# Designing a minibinder for a Vibrio ASCH domain protein, one change at a time

The target is an ASCH domain-containing protein from an unclassified Vibrio: MKKYHQCYLERYLQTVAKDKPSDSNQVVAEYFCADEYNANTCAQLVLQGTKTATCSLYEAYALDKEELPECGRLTVVLNWDEEPVCIIETTEVTYLPFNQISPEFAYEEGEGDRSYAHWKKSHNEFFQSVCDELGLTWHEEQLIVCERFKRVYG

The starting binder is a 94-residue minibinder: MRIFRLLKKLRKQLFKLKKANPNPDATLTAKAYVFEIDGEEVVVLRVELDGEIKYYEFVEDEDGNAWLEEISEEEFEKYVKEEEILSIFNFKIN

Modelled complex:
């Protein structure tokens, strides 16, 4: 984590009651998606309270030997220029095949018109691109890490 | 350990190359090759954009800033021919 991302996180931590333990030690700083428009748009949707969920490819965590997200994980949400926008805390993690993700979850992701049809089309395209880069075959039965979160700062 | 994070950083740098290209219809394709040399990760790329092929090394400083530094075809070929390739990643940016 860059020093000024850490400084932003520490400003939040100064506002939290010191006797209130976190459920997790996980902290990351990341932007959403993989392009400027979507990263900036998603960061604003989170700041506005419209976006309260996100999903990612389970196999990407396995390839990196990274810890799966857990409740209490803090994310410093970055824009495309890697400037902090807000901080979110993961409140729920579920694992589902892509084709079993609900319209309710798609609505919580807050993107576009918030419809399942829009969500499914855009995420099929996104996960196809991720899999192409990783040398994997994209399939709608692939396991997805589904996170719900709340904005806690910013 | 860092594959997904590395891919995000590489994609960002490749997007910058494409955006700087005067032909907005050009598709960027690239292969990134990962090596471990003397305990350090080295990443080099072969990038095709607008009919031209160029070679780069991915560079990251102590502060977390990253960029692509252009290298010669000869430097690129030396890595690929003389070092053990750990991973190859493919990119396409329309």
């Amino acid at each position: 984590m860059k020093k000024y991302h850490q400084c932003y996180l520490e400003r939040y931590l100064q506002t939290v009651a010191k006797d209130k333990p976190s459920d997790s030690n996980q902290v990351v700083a990341e932007y959403f998606c993989a392009d400027e428009y979507n990263a900036n748009t998603c960061a604003q949707l989170v700041l506005q309270g419209t976006k309260t969920a996100t999903c990612s490819l389970y196999e990407a965590y396995a390839l990196d030997k990274e810890e799966l997200p857990e409740c209490g994980r803090l994310t410093v949400v970055l824009n495309w220029d890697e400037e902090p926008v807000c901080i979110i805390e993961t409140t729920e993690v579920t694992y589902l095949p892509f084709n079993q993700i609900s319209p309710e979850f798609a609505y919580e992701e807050g993107e576009g018109d918030r419809s399942y049809a829009h969500w499914k089309k855009s995420h099929n395209e996104f996960f196809q691109s991720v899999c192409d880069e990783l040398g994997l075959t994209w399939h709608e039965e692939q396991l997805i890490v589904c996170e719900r979160f709340k904005r806690v700062y910013g | 350990m860092r594959i997904f994070r590395l891919l995000k950083k590489l994609r960002k740098q490749l997007f910058k190359l494409k955006k700087a290209n005067p032909n907005p219809d050009a598709t960027l394709t690239a292969k990134a090759y990962v090596f471990e040399i003397d305990g350090e990760e080295v990443v080099v790329l072969r990038v095709e954009l607008d009919g031209e092929i160029k070679y780069y090394e991915f560079v990251e400083d102590e502060d977390g800033n990253a960029w692509l530094e252009e290298i010669s075809e000869e430097e690129f070929e030396k890595y690929v021919k003389e070092e053990e390739i750990l991973s190859i990643f493919n990119f396409k940016i329309n």

## The site

Every structure here is a computer model, and each verdict on binding comes from scoring those models, not from a lab measurement.

The binder sits on a patch of the target that mixes charge and grease. Acidic residues are scattered across it: E30, D64, E66, E82 and E133. Between them lie A34, A60, Y61, L63, W80 and L134, with Y31 and C33 on a loop. The target's K2 and K3 add positive charge at one edge.

In the starting model, the binder's first helix does most of the touching. Its R5 and K8 form salt bridges with the target's E30, R5 also reaches E66, R11 pairs with E133, and K12 pairs with E82. The binder's F4 lies against A60, L7 against E133 and L134, and F15 against W80. Away from the helix, F91 on the binder's strand 5 rests on E133.

## The chain start and the outer strand

Any predicted binding penalty from R2N + D63Q + F91R?

Result: Yes, a large one, and the starting design remains the best design so far. In that design, R2 sits near the target's D64, D63 near K2, and F91 against E133. With the changes, the model no longer places the binder reliably, so there are no new contacts to compare. Losing D63's negative charge beside a lysine may contribute, but the three changes can't be separated.

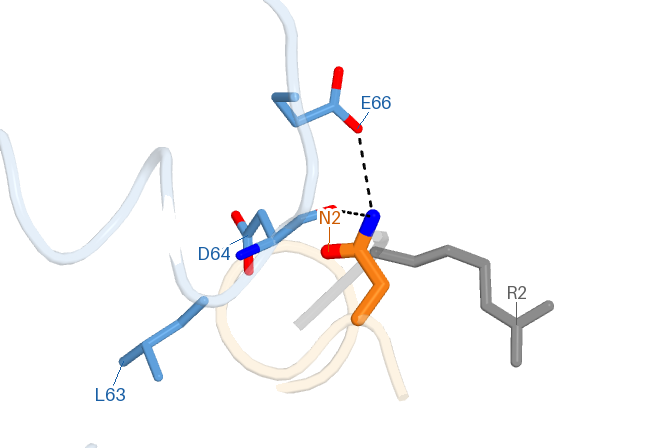
Close-up of R2N, with the old side chain in gray, the new one in orange and the target's L63, D64 and E66 in blue. Each close-up shows one of several predicted models, with close polar atoms joined by dashes; the text follows the consensus of the predictions, so the two can differ.

## Along the first helix

Would you expect F4L + R5Q + F15Q to loosen this binder's hold on the target?

Result: No, the model predicts a tighter hold, and this becomes the best design so far. On paper the helix gives things up. L4 still covers the target's A60, but the backbone hydrogen bond from position 4 to D64 goes. Q5 loses both salt bridges and only comes near E30, while Q15 makes just light contact with A34 and W80. Elsewhere, the binder's I3 now packs against D64, F89 against L134, and N90 pairs backbone to backbone with E133. Those gains may outweigh the losses, though no single change can claim the credit.

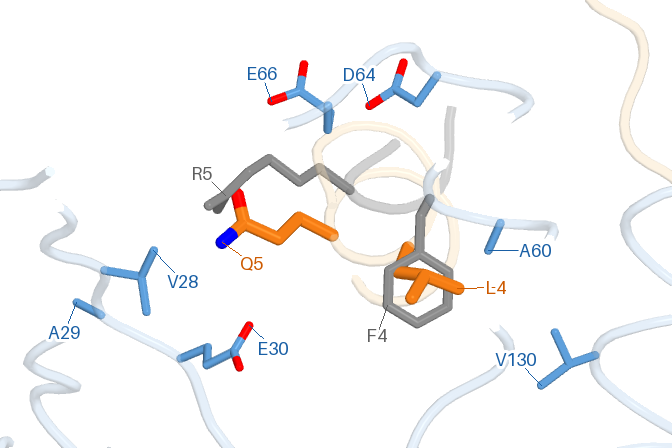
Close-up of F4L and R5Q, with the target's V28, A29, E30, A60, D64, E66 and V130.

If M1I + Q5N + R11N were the only difference from the best design so far, would predicted binding remain the same?

Result: Yes, about the same, so the best design stands. M1 had been lying against the target's E66; I1 only comes near D64. N5 has no lasting contact, where Q5 had a faint one with E30. R11 had packed on A34 and formed a salt bridge with E133, and N11 keeps only a hydrogen bond to E133. That remaining polar link may soften the loss, but with three changes at once, opposing effects could also be hidden.

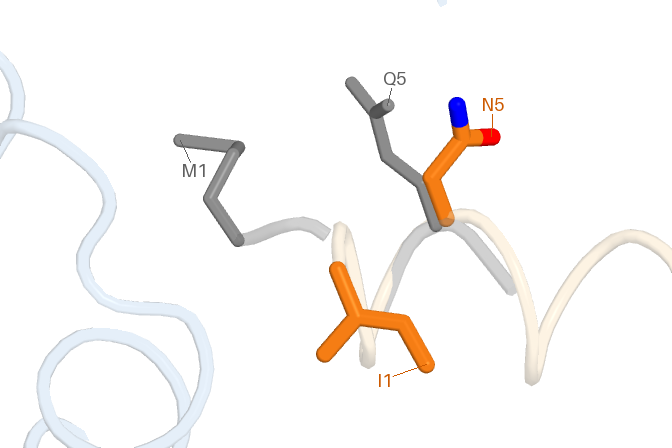
Close-up of M1I and Q5N, with the old binder laid onto the new pose and no target residue close enough to be drawn.

Would K9R disrupt binding to the target?

Result: No, binding is predicted to improve, and R9 is carried forward. K9 sits on the first helix without a steady partner on the target. R9 does little more, just coming within reach of Y31. Arginine keeps the positive charge and is larger, which may help it near this acidic surface, but the contacts explain only a little of the gain.

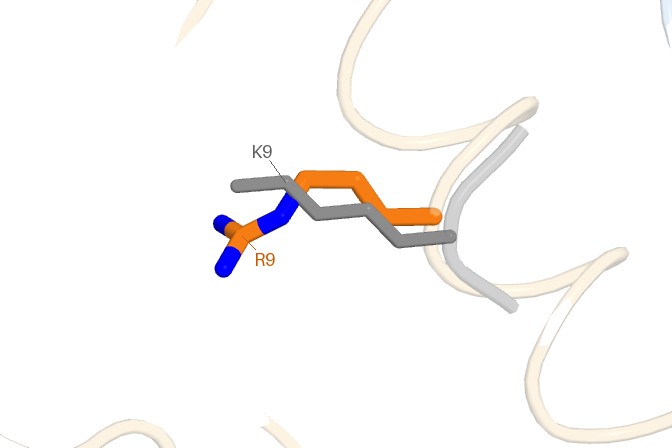
Close-up of K9R, with no target residue close enough to be drawn.

In which direction does R9Q + R11H push predicted binding?

Result: Downward, and by a lot, so both arginines stay. The new side chains do find partners. Q9 hydrogen-bonds to the target's E82, and H11 packs on A34 and E133 while hydrogen-bonding to E133. What goes is the full positive charge of R9, along with R11's salt bridge to E133. Weaker charge pairing with the target's acids is a plausible reason. Since R11N did no visible harm in its own trio, the drop can't simply be pinned on position 11.

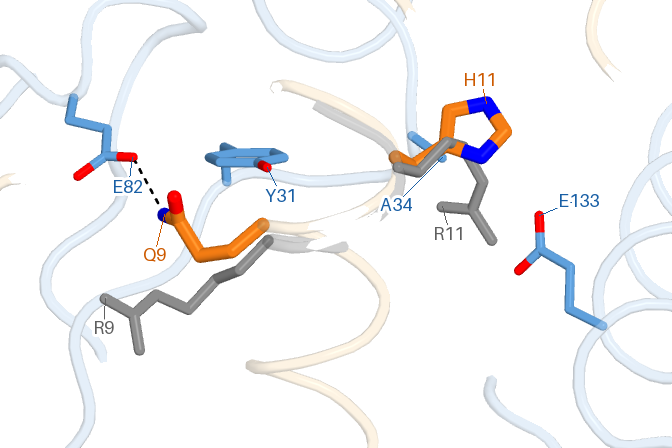
Close-up of R9Q and R11H, with the target's Y31, A34, E82 and E133.

## Strand 5, the chain start and the helix's greasy face

F89H: keep or toss, going by predicted binding?

Result: Toss; binding is predicted to be far worse, and F89 stays. F89 is on the binder's strand 5, where it packs against the target's L134. H89 trades that for a hydrogen bond to the backbone of E133. Nearby, N90 loses its backbone pairing with E133, and I3 leaves L63. L4 picks up contacts with D64 and L134, and Q15 packs on D35, yet these don't make up the difference. Histidine is more polar than phenylalanine, so it is probably a poorer match for a leucine.

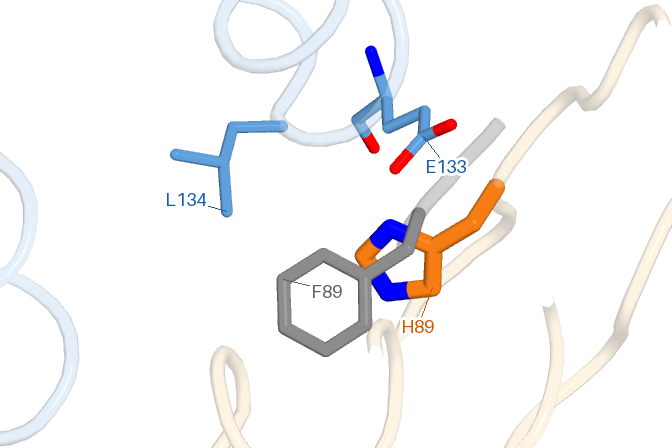
Close-up of F89H, with the target's E133 and L134.

Any predicted binding penalty from R2K + R9K?

Result: Yes, a plain one, and the best design is unchanged. At the chain start, K2 still packs on the target's E66, but its backbone hydrogen bond moves from E66 to D64. On the helix, K9 loses the light approach to Y31 that R9 had. Both swaps keep the positive charge, so charge alone doesn't explain the drop. Returning to the shorter lysine at position 9 may be part of it, in line with the gain seen from K9R, but the pair was not split.

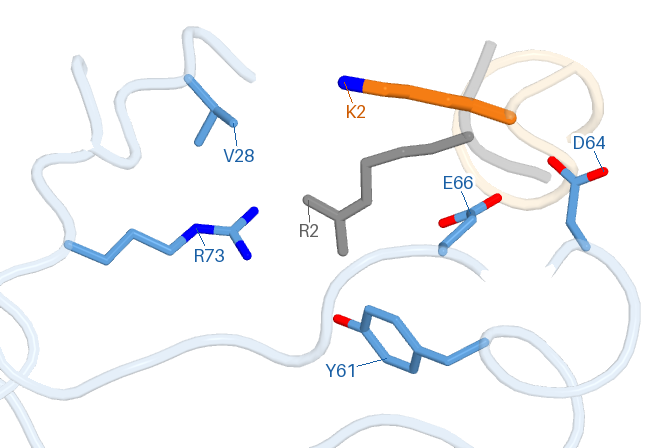
Close-up of R2K, with the target's V28, Y61, D64, E66 and R73.

Would you expect L7Q + R11L + G64A to loosen the binder's hold?

Result: Yes, the hold is predicted to loosen greatly, and none of the three is kept. Q7 still touches the target's E133 and L134 and adds a hydrogen bond to E133. L11 loses the salt bridge to E133 and keeps only faint contact there and with A34. A64, on strand 4, stays near K2 and also comes near M1. The whole binder shifts, so that I3 leaves L63 and D64, and K8 drops its backbone hydrogen bond to Y31, while M1 finds new contacts at C33, H123 and F126. Swapping charge and grease around E133 and L134 may have upset the fit, but the blame can't be divided.

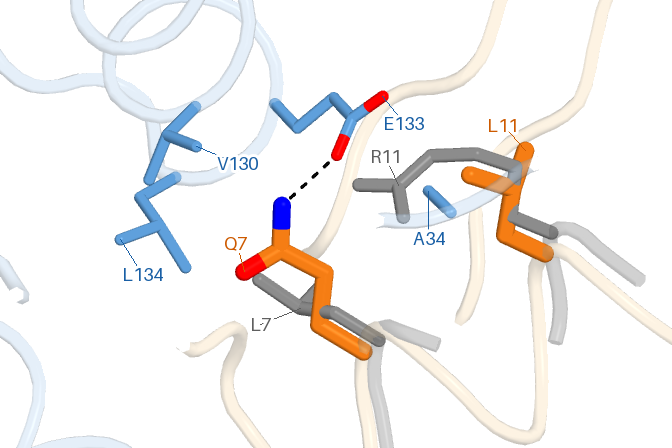
Close-up of L7Q and R11L, with the target's A34, V130, E133 and L134.

## The strands facing L63, D64 and K2

If S87I were the only difference from the best design so far, would predicted binding remain the same?

Result: No, it would increase, and I87 joins the best design so far. S87 is on strand 5 and has no steady contact with the target. I87 comes just close enough to touch L63. Two greasy side chains near each other is a sensible source of the gain, although the contact is light.

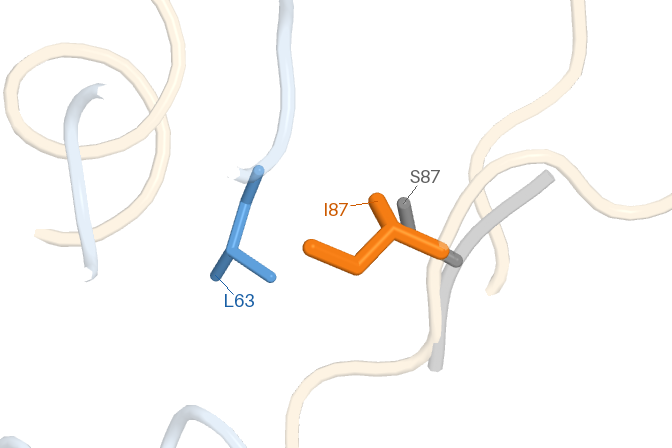
Close-up of S87I, with the target's L63.

Would N65D + L86K disrupt binding?

Result: No, the prediction is for better binding, and both changes are carried forward. N65, on the binder's strand 4, had only been near the target's K2; D65 forms a salt bridge with it. L86, on strand 5, had no steady partner, and K86 forms a salt bridge with D64. Each change places a charge opposite its counterpart, which likely helps, but how much each one adds is unknown.

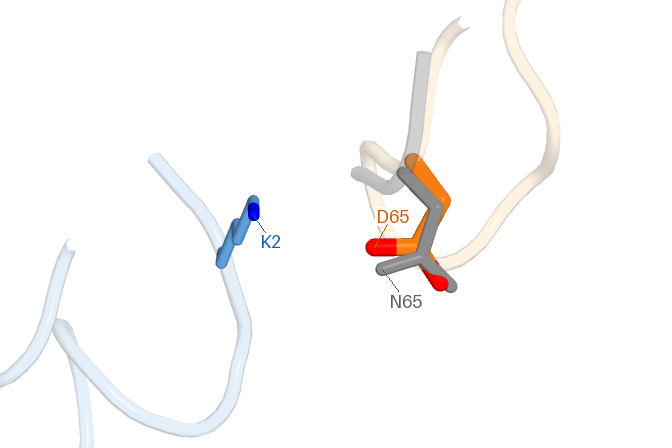
Close-up of N65D, with the target's K2.

In which direction does K86H push predicted binding?

Result: Nowhere much; it stays about level, so K86 is retained. The salt bridge to the target's D64 becomes a hydrogen bond, and I3 no longer packs on L63. Histidine can still make a polar link to the acid, which may be why so little changes.

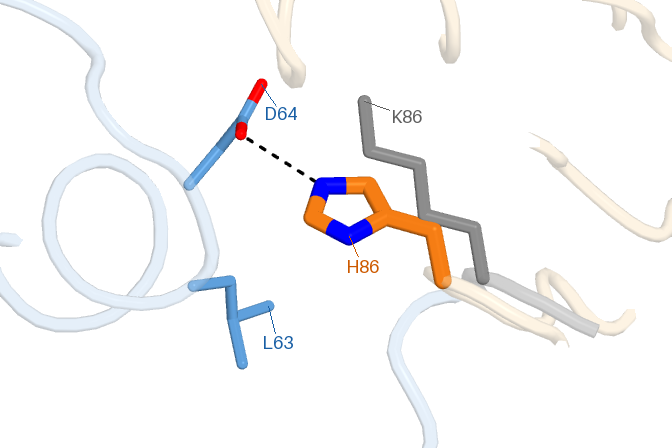
Close-up of K86H, with the target's L63 and D64.

## The helix from Q5 to Q15

Q15A: keep or toss, going by predicted binding?

Result: Either; binding is predicted to be about the same, and the best design keeps Q15. Q15 makes only light contact with the target's A34 and W80, and A15 makes none that lasts. With so little contact to lose, a flat result is unsurprising.

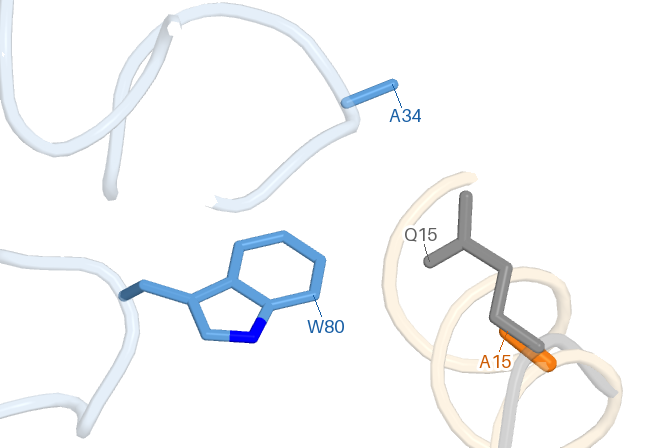
Close-up of Q15A, with the target's A34 and W80.

Any predicted binding penalty from L7S?

Result: Yes, a plain one, and L7 stays. L7 packs against the target's E133 and L134. S7 gives up that packing for a hydrogen bond to E133. Serine is smaller and polar, so it probably can't replace the greasy cover over L134.

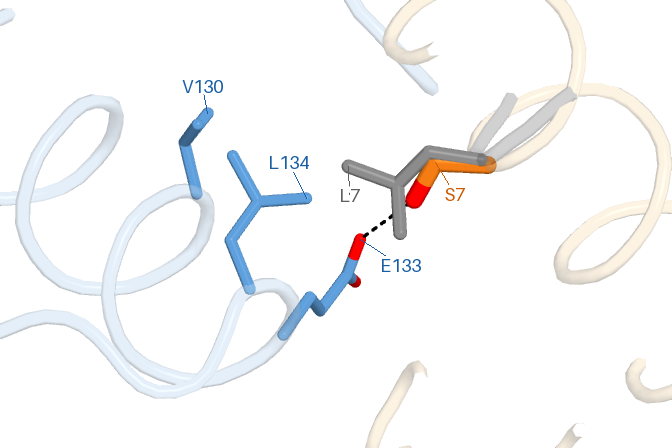
Close-up of L7S, with the target's V130, E133 and L134.

Would you expect Q5R + K8Q + T29I to loosen the hold?

Result: No, the predicted hold is about unchanged, and the best design stays as it was. R5 gains a salt bridge with the target's E82, where Q5 had only been near A29 and E30. Q8 loses K8's salt bridge with E30 but still hydrogen-bonds to the backbones of Y31 and C33 and packs on Y31. Position 29, on strand 1, has no steady contact before or after. One salt bridge gained and one lost may roughly cancel.

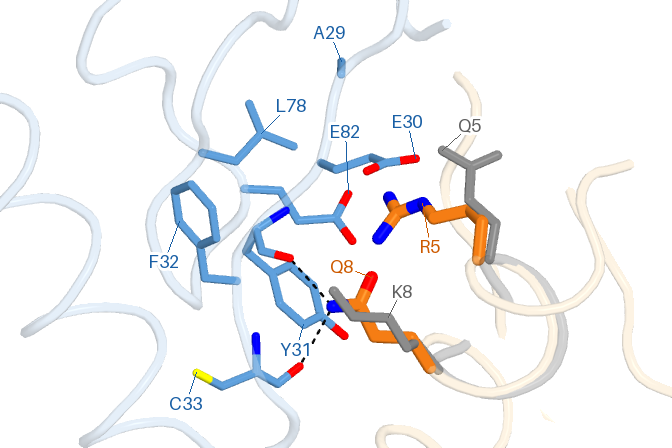
Close-up of Q5R and K8Q, with the target's A29, E30, Y31, F32, C33, L78 and E82.

## Around E66, Y31 and L134

If R2S were the only difference from the best design so far, would predicted binding remain the same?

Result: No, it would increase, and S2 is carried forward. R2 had packed on the target's E66, and S2 makes only slight contact there. The neighbors rearrange: I3 now packs on E66 instead of L63, and R9 gains a salt bridge with E30 and packing on Y31, while K8 loses its own salt bridge with E30. A smaller side chain at position 2 may leave I3 more room beside E66.

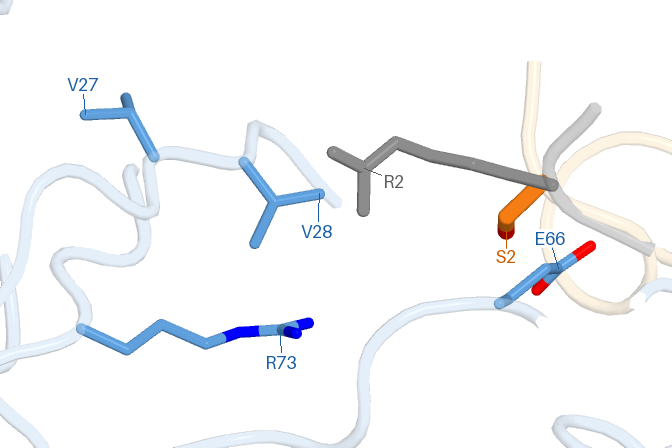
Close-up of R2S, with the target's V27, V28, E66 and R73.

Would K8Y disrupt binding?

Result: Yes, binding is predicted to be badly disrupted, and K8 stays. K8 packs on the target's E30 and Y31, and its side chain hydrogen-bonds to the backbones of Y31 and C33. Y8 packs on Y31 and A34 but makes none of those hydrogen bonds, and position 8 also loses its own backbone bond to Y31. Around it, L4 leaves Y61, and R9 loses both E30 and Y31. Losing the loop hydrogen bonds, which Q8 had kept, is a likely reason.

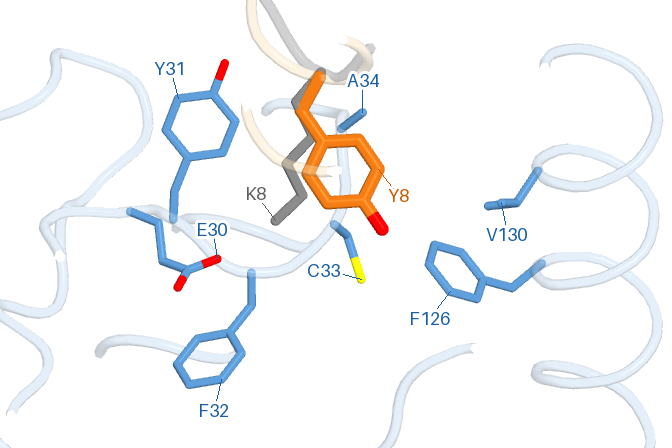
Close-up of K8Y, with the target's E30, Y31, F32, C33, A34, F126 and V130.

In which direction does F89Y push predicted binding?

Result: Downward, plainly, so F89 stays. Y89 still packs on the target's L134. S2 gains a hydrogen bond to E66, and I3 returns to L63 and D64, but I3 gives up E66, and K86 loses its salt bridge with D64. Tyrosine's extra hydroxyl is polar and may sit poorly beside leucine, though the contacts offer only a partial explanation.

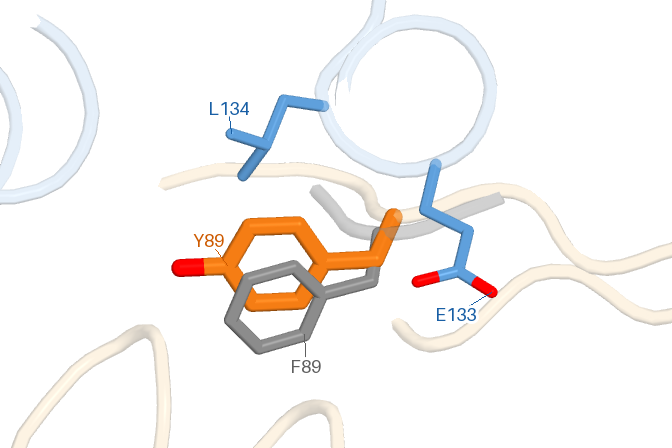
Close-up of F89Y, with the target's E133 and L134.

The overall best is therefore the design that took up R2S. It carries R2S + F4L + R5Q + K9R + F15Q + N65D + L86K + S87I relative to the start, and its predicted binding is far better: MSILQLLKRLRKQLQKLKKANPNPDATLTAKAYVFEIDGEEVVVLRVELDGEIKYYEFVEDEDGDAWLEEISEEEFEKYVKEEEIKIIFNFKIN

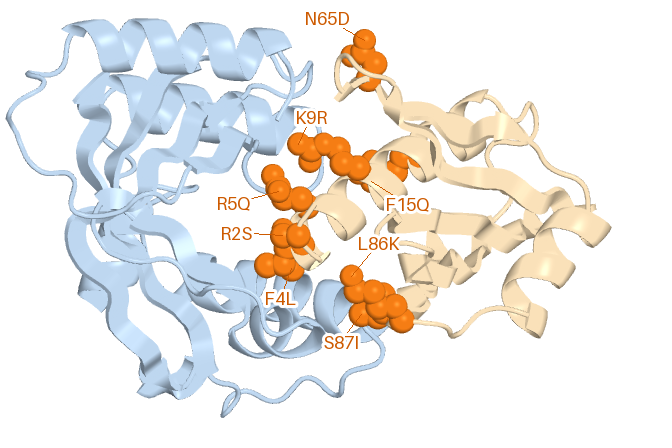
The whole final complex, with the target in pale blue, the binder in pale orange and the side chains that differ from the start as orange spheres.

## What this target wants from a binder

The predictions favor a helix that is greasy where it meets L134 and positive where it meets the acids. L7 should stay greasy: serine costs binding on its own, and glutamine appears only in a failed trio. On strand 5, F89 should stay phenylalanine, since both histidine and tyrosine lose ground even though each still makes contact.

Position 8 needs a side chain that can hydrogen-bond to the loop backbone at Y31 and C33. Lysine does this, glutamine seems tolerable, and tyrosine is one to avoid. Position 9 favors arginine over lysine, near E30 and E82. R11 pairs with E133 and is a sensible default, but its case is less settled, because asparagine passed in one group while histidine and leucine sat in failing ones.

At the edges, the predictions favor a small serine at position 2 over arginine, and isoleucine at position 87 near L63. Opposite charges suit the rim: D65 faces K2, and K86 faces D64, where histidine does about as well. In the final model D63 also pairs with K3, so its charge looks worth keeping, though it was only tested in company.

Positions 5 and 15 look forgiving. The broader caution is that a new hydrogen bond does not reliably pay for lost greasy packing or a lost charge pair.